# Nanobody design against an AMMECR1 domain-containing protein

The target is an AMMECR1 domain-containing protein from an Atribacteria bacterium, and the sequence may represent just one of its domains. The site spans several strands and neighboring loops, with aromatic, polar and charged side chains.

Target sequence: MKAKEESAYVRLARETVENYIKHGKIITPPLGLPEEMTNQKAGAFVSIKKFGNLRGCIGTFMPTQENIAQEIIKNAISAAVDDPRFSPVTVSELGDLIIFSSLF

Starting nanobody (VHH): QVQLQESGGGLVQAGGSLRLSCAASGRTGGIDYMAWFRQTPGKEREFVAAIRLSTGSTLYADSVKGRLTISRGNAKNTVSLQMNVLKPDDTAVYYCAALLVSGDGLSNYWGQGTQVTVSS

Computed backbone of the complex, before any changes:
Amino acid sequence: MKAKEESAYVRLARETVENYIKHGKIITPPLGLPEEMTNQKAGAFVSIKKFGNLRGCIGTFMPTQENIAQEIIKNAISAAVDDPRFSPVTVSELGDLIIFSSLF
Amino acid sequence: QVQLQESGGGLVQAGGSLRLSCAASGRTGGIDYMAWFRQTPGKEREFVAAIRLSTGSTLYADSVKGRLTISRGNAKNTVSLQMNVLKPDDTAVYYCAALLVSGDGLSNYWGQGTQVTVSS
């Protein structure tokens, strides 16, 4: 997964973090995702960096949700607000974040 | 590139104990987690345990809680899996895995596996 080619996994993770931090909203998987994201299960990790430094990284080693999209949504929120190494992400930080996601 | 090497597998009687080790070498900067998975023929690879190297925080599959213990080893980027009260159902190839968080992404690395066989 290349940093220049924002994958559907990364786009979903970013949309999830932005909606949660800005609005307190947990999105549902948007229409138009690749079929495997809604019809397969996997563990997934989401990492967040800010100015080259780790800001959060949370994930699962096995499926815990109905599908990959839901797994990424859950873990994106956790990476943003539930990584005990870091304080929760704030609205003012959103423009500075680089977000990655991959299956495990 | 990270290389993972498991050791410590073998044959053990039911009720016995075994200790697996995994050492990471190569470009190991950025390893966030190390983990153990296992696989029996005809089944998908199953998560066993993970540890976050920076904090020592651990996570276990329900099927192994109380019997298997993951810990950081003596050397940097080394983990072990202490396996107690072993059952025939624990027979599997055990794989070490590492999750790296780099400047440009996330990467998973896997070892070649070590066989654990629990006889009745």
């Amino acid at each position: 997964m290349k940093a220049k080619e924002e994958s559907a996994y990364v786009r979903l993770a970013r949309e999830t973090v932005e909606n949660y931090i800005k609005h307190g909203k947990i999105i549902t998987p948007p229409l138009g995702l690749p079929e495997e994201m809604t019809n397969q299960k996997a563990g997934a990790f989401v990492s967040i960096k800010k100015f080259g430094n780790l800001r959060g990284c949370i994930g699962t080693f096995m499926p815990t949700q109905e599908n990959i999209a839901q797994e990424i949504i859950k873990n994106a929120i956790s990476a943003a607000v539930d990584d005990p190494r870091f304080s929760p992400v704030t609205v003012s930080e959103l423009g500075d974040l680089i977000i990655f996601s991959s299956l495990f | 590139q990270v290389q993972l090497q498991e050791s410590g597998g073998g044959l053990v009687q039911a009720g016995g104990s075994l200790r697996l080790s995994c050492a990471a070498s190569g470009r190991t900067g950025g390893i966030d987690y190390m983990a153990w998975f296992r696989q029996t023929p005809g089944k998908e690879r199953e998560f066993v345990a993970a540890i976050r190297l920076s904090t020592g925080s651990t996570l276990y599959a329900d099927s192994v809680k109380g019997r298997l213990t993951i810990s950081r080893g003596n050397a940097k980027n080394t983990v072990s899996l202490q396996m107690n009260v072993l059952k025939p159902d624990d027979t599997a190839v055990y794989y070490c895995a590492a999750l790296l968080v780099s400047g440009d992404g996330l990467s998973n690395y896997w070892g070649q596996g070590t066989q654990v066989t629990v006889s009745s």

Numbering is sequential along each chain, not by antibody convention. All structures and binding effects described here are computed predictions, not measurements. Each step makes one change to the nanobody and is compared with the working design, the best obtained up to that point.

## Polar positions in CDR2 and CDR3

Step 1 is N108→E in CDR3, and predicted affinity decreases sharply. The asparagine hydrogen-bonds to the backbone of target L103 and rests against target F104. With glutamate, no reliable binding pose emerges, perhaps because a negative charge is poorly accommodated beside that backbone and aromatic ring. N108 stays.

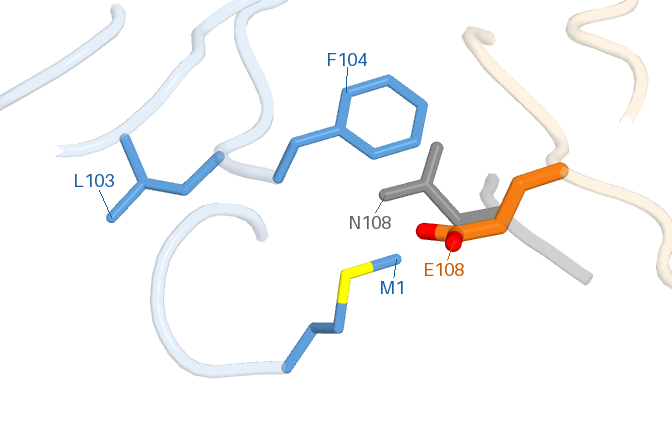
N108→E near target M1, L103 and F104, with the old side chain in gray, the new one in orange and target residues in blue. These views use one predicted model apiece and draw its polar contacts as dashes; some don't hold up in repeat predictions, and the text doesn't count them.

In step 2, R52→S in CDR2 leaves predicted affinity about the same. The arginine hydrogen-bonds to the backbone of target C57 and lies against target R85, despite their like charges. Serine makes no lasting contact, but binder Y33 takes over the bond to C57 and binder S54 forms one with R85, which may compensate. R52 is retained.

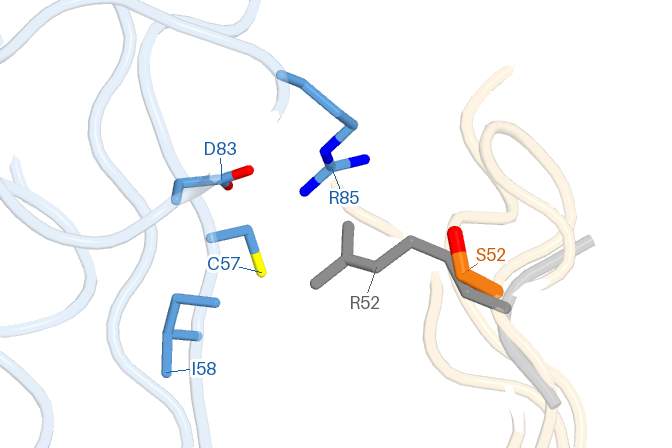
R52→S with target C57, I58, D83 and R85.

D104→N in CDR3, step 3, has no appreciable effect on predicted affinity. Both side chains only graze target F100, so the charge here seems to matter little. The change is not kept.

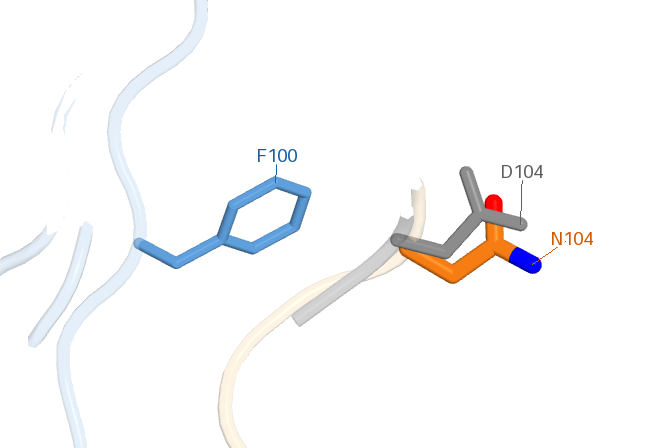
D104→N beside target F100.

Step 4 makes S102→D in CDR3, and predicted affinity is essentially unchanged. The residue hydrogen-bonds to target K49 through its backbone, which either amino acid can do. The new carboxylate forms no salt bridge with the lysine, and the binder keeps its serine.

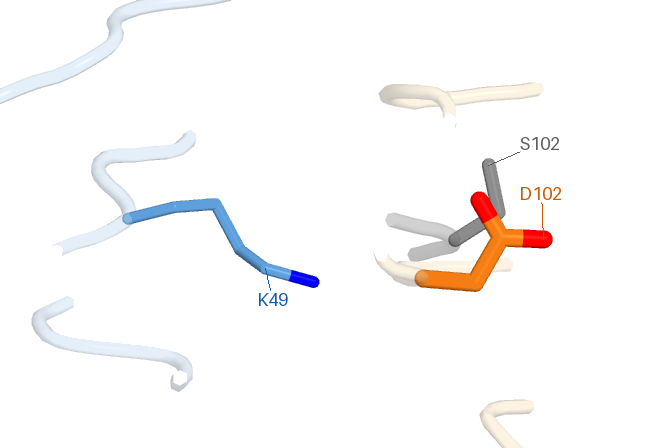
S102→D beside target K49.

## The aromatic patch and its surroundings

With Y33→R in CDR1, step 5, predicted affinity decreases greatly. The tyrosine packs against target F45 and F61, whereas the arginine variant cannot be placed on the target with confidence. A charged group is probably ill suited to this nonpolar surface, and Y33 remains.

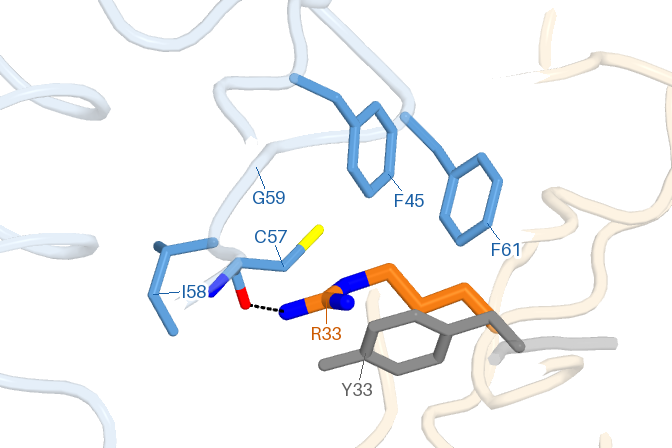
Y33→R with target F45, C57, I58, G59 and F61.

Step 6, L99→F in CDR3, decreases predicted affinity. Leucine touches both target F45 and F104, while phenylalanine reaches only F45. Binder F37 also loses target F61, binder L106 loses target S47, and binder N108 loses its backbone hydrogen bond. The larger, rigid ring appears to disturb the surrounding fit, so leucine stays.

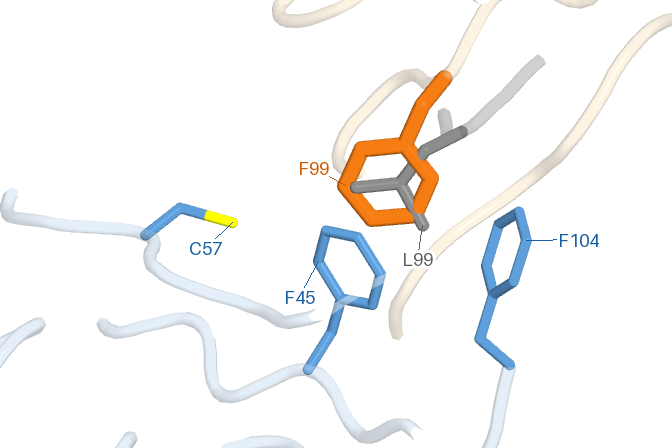
L99→F with target F45, C57 and F104.

Predicted affinity increases in step 7, T55→D in CDR2. Threonine lies against target R85, yet aspartate makes no persistent target contact. Elsewhere, binder L59 comes to rest on target F61. Longer-range attraction to R85 could contribute, but the contacts do not settle the cause. D55 enters the working design.

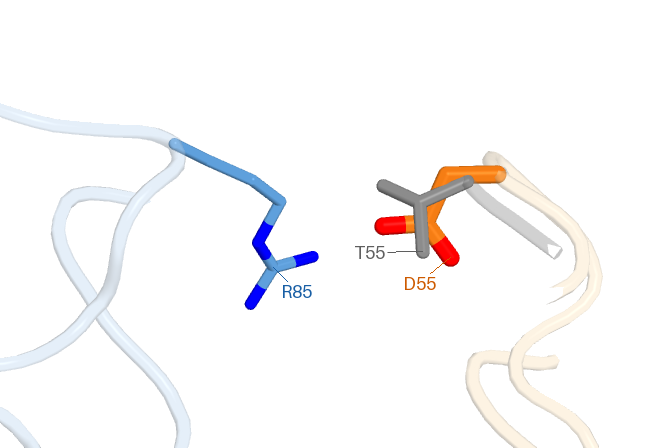
T55→D near target R85.

G105→Q in CDR3, step 8, brings a large decrease in predicted affinity. Both residues merely brush target F100. Binder R52 gains a salt bridge with target D83, binder V101 reaches target L54, and the backbone of binder G103 bonds to target K49, while binder L59 leaves F61. These contacts do not explain the loss; the loop may need a backbone shape that glycine adopts more easily. G105 stays.

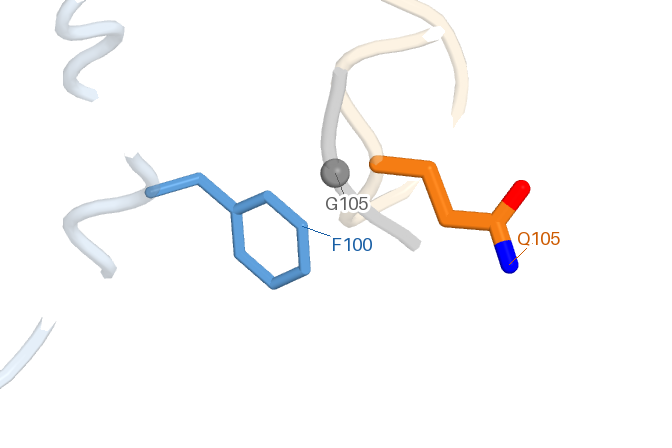
G105→Q beside target F100.

Step 9 is Y33→S, and predicted affinity holds roughly steady. Serine gives up the packing on target F45 and only skims target F61, and the nanobody binds in a different pose. A small neutral residue thus seems tolerable, although this says little about the ring's value in the original pose. The working design keeps tyrosine.

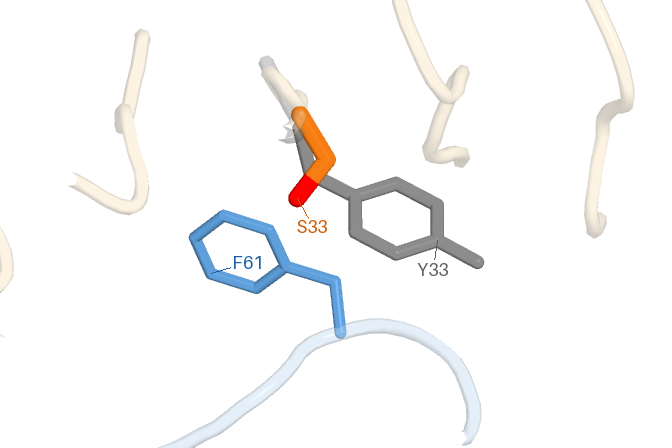
Y33→S near target F61, with the old binder laid onto the new pose.

In step 10, L106→G in CDR3, predicted affinity decreases. Leucine covers target F45, V46, S47, F100 and S101, and glycine holds none of them. Binder V101 picks up S47, but the salt bridge from binder D32 to target R85 disappears, as does the contact of binder A97 with target F104. Removing this hydrophobic anchor likely loosens the wider interface, and the change is dropped.

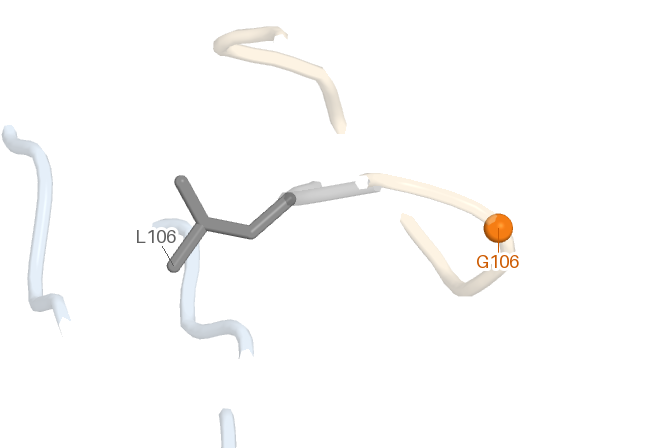
L106→G, with the old binder laid onto the new pose and no target residue close enough to be drawn.

Predicted affinity decreases steeply with A97→K in CDR3, step 11. Alanine's methyl group sits against target F104, and with lysine no dependable pose is found. Bulk, charge or both may be responsible, since lysine brings a long, charged chain to a compact nonpolar contact. A97 is retained.

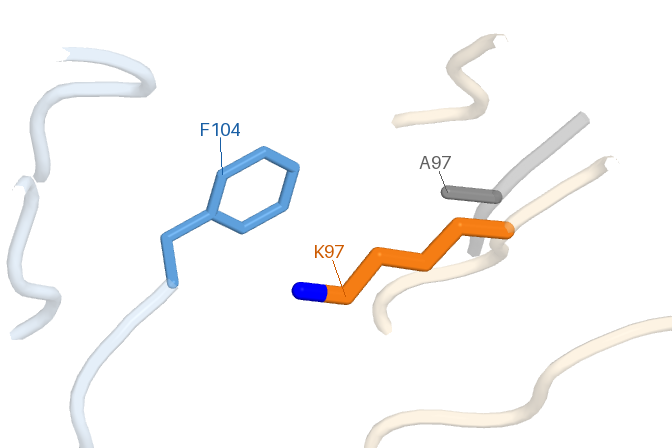
A97→K beside target F104.

Step 12, N108→H, makes little difference to predicted affinity. Histidine still packs against target F104, but the hydrogen bond to the target L103 backbone is gone, and binder A97 loses touch with F104. That bond therefore looks dispensable, suggesting that glutamate's charge was the difficulty in step 1. Asparagine stays.

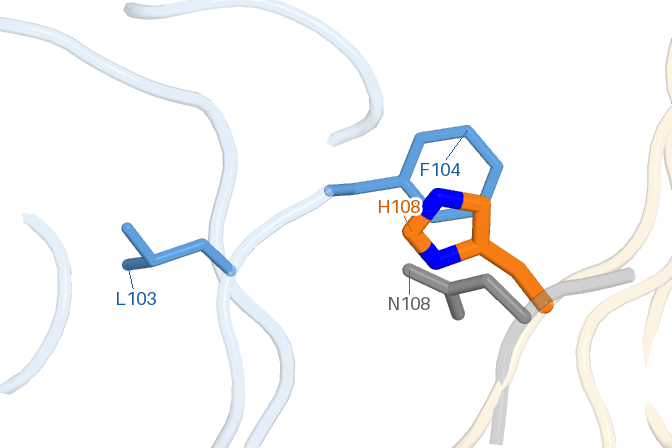
N108→H with target L103 and F104.

## Around target K49 and R85

Step 13 introduces G103→D in CDR3, and predicted affinity increases. Glycine makes only glancing contact with target K49 and F100, whereas aspartate forms a salt bridge with K49, the likely source of the gain. Placement evidently matters, as aspartate at binder position 102 formed no such pair. D103 joins D55 in the working design.

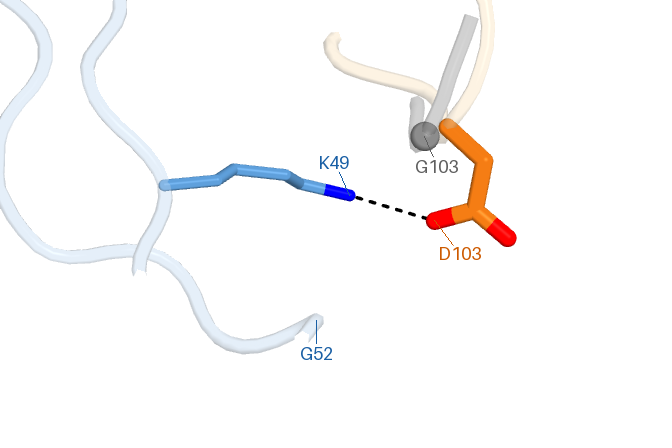
G103→D with target K49 and G52.

For L100→Q in CDR3, step 14, predicted affinity increases. Neither side chain holds a contact with the target, so the effect is presumably indirect, perhaps through loop conformation. Binder Y33 replaces binder R52 as the hydrogen-bond partner of the target C57 backbone, binder S54 bonds to target R85, and binder V101 settles on target S47. Q100 is carried forward.

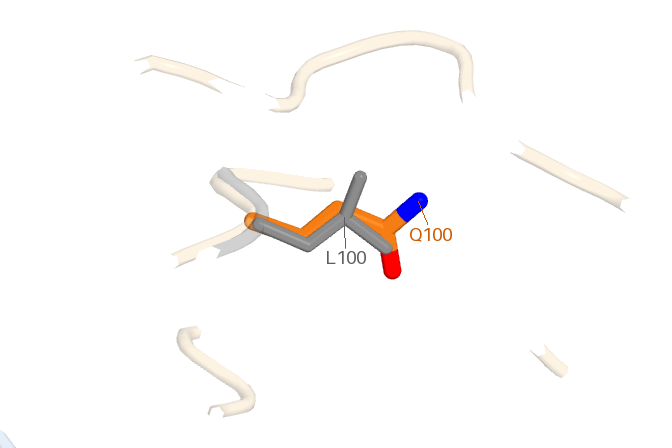
L100→Q, with no target residue close enough to be drawn.

S54→N in CDR2, step 15, decreases predicted affinity. Serine's hydrogen bond to target R85 is lost, and asparagine finds no stable partner. The bond from binder Y33 to target C57 also goes, along with the packing of binder R52 on R85 and binder A97 on target F104. New CDR3 contacts with target K49 and S102 apparently do not compensate. The short hydroxyl seems the better fit, and S54 stays.

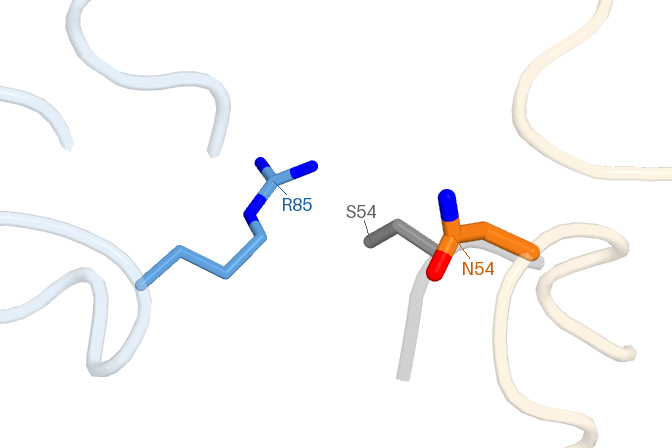
S54→N near target R85.

Step 16 is R52→Y, and the decrease in predicted affinity is large. Arginine now lies against target P84 and R85. Tyrosine keeps the R85 packing, adds a hydrogen bond to it and removes the like-charge pairing, but contact with P84 is lost, and binder V101 leaves target C57. These shifts hardly account for so large a drop. Since serine was tolerated earlier, the rigid ring may be at fault. R52 remains.

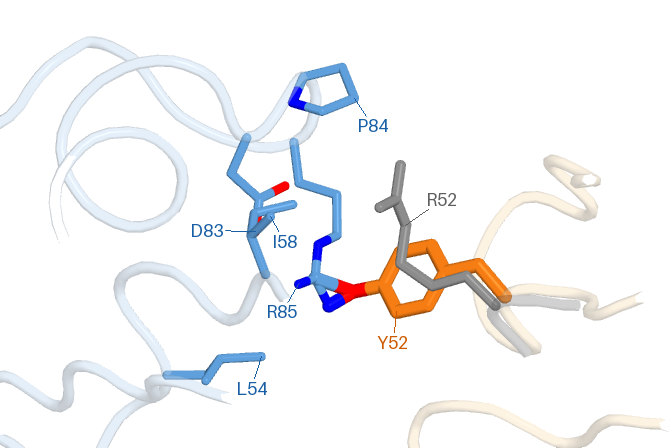
R52→Y with target L54, I58, D83, P84 and R85.

## Packing around target F45

Predicted affinity is much the same after L106→I, step 17. Isoleucine covers target F45, V46, S47, F100 and S101, just as leucine does. Together with the glycine result, this suggests that hydrophobic volume matters more than branching. The working design keeps leucine.

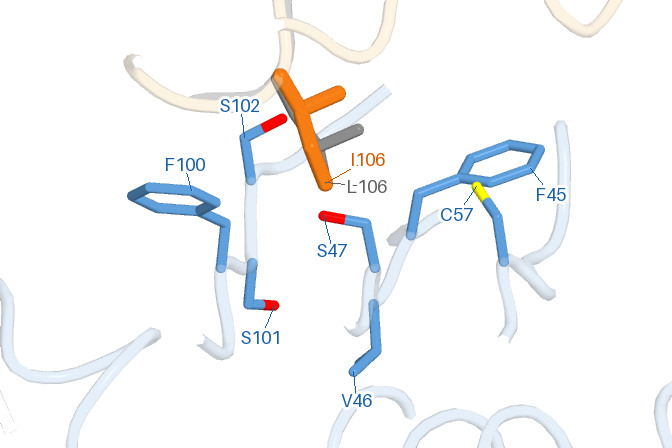
L106→I with target F45, V46, S47, C57, F100, S101 and S102.

Step 18, Y33→E, decreases predicted affinity severely. Tyrosine's packing on target F45 and F61 and its bond to the target C57 backbone are lost. In a different pose, glutamate hydrogen-bonds to the backbone of target F61 and M62 and leans on M62. Set beside the arginine and serine variants, this suggests that the position tolerates charge of either sign poorly. Y33 stays.

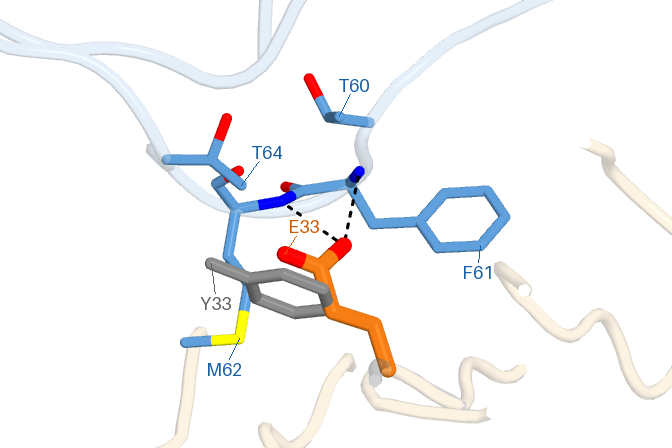
Y33→E with target T60, F61, M62 and T64, the old binder laid onto the new pose.

## The whole interface

The best design carries T55→D + G103→D + L100→Q. Its predicted affinity is far higher than that of the starting nanobody, and its interface is modelled with confidence.

Final nanobody: QVQLQESGGGLVQAGGSLRLSCAASGRTGGIDYMAWFRQTPGKEREFVAAIRLSDGSTLYADSVKGRLTISRGNAKNTVSLQMNVLKPDDTAVYYCAALQVSDDGLSNYWGQGTQVTVSS

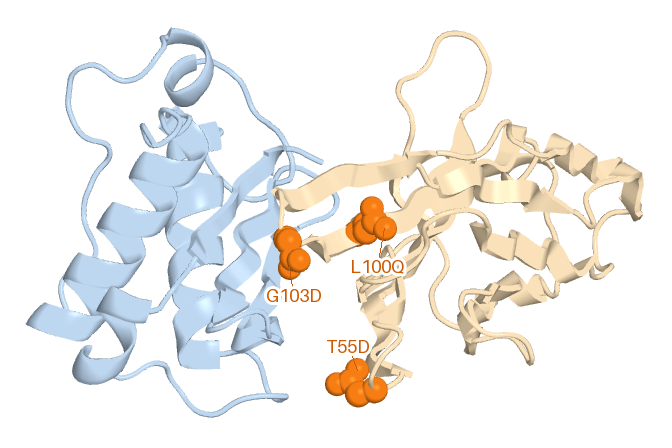
The final complex, with the target in pale blue, the binder in pale orange and the side chains that differ from the start as orange spheres.

The predictions favor nonpolar cover for target F45, F61 and F104. Binder Y33, A35, F37, F47 and A50 surround F61, while binder F37, A97, L99, N108 and W110 meet F104. Binder position 106 needs a hydrophobic side chain such as leucine or isoleucine on the strands around F45. Alanine suits binder position 97, leucine 99, and asparagine or histidine 108.

Around this core, the predictions favor well-placed polar groups: binder D103 paired with target K49, and binder D32 and S54 engaging target R85. Aspartate at binder position 55 and glutamine at 100 help without steady contacts of their own.

On the binder, the predictions argue against charge at position 33, lysine at 97, glutamate at 108, aromatic rings at 52 and 99, asparagine at 54, glutamine in place of G105, and removal of the side chain at 106.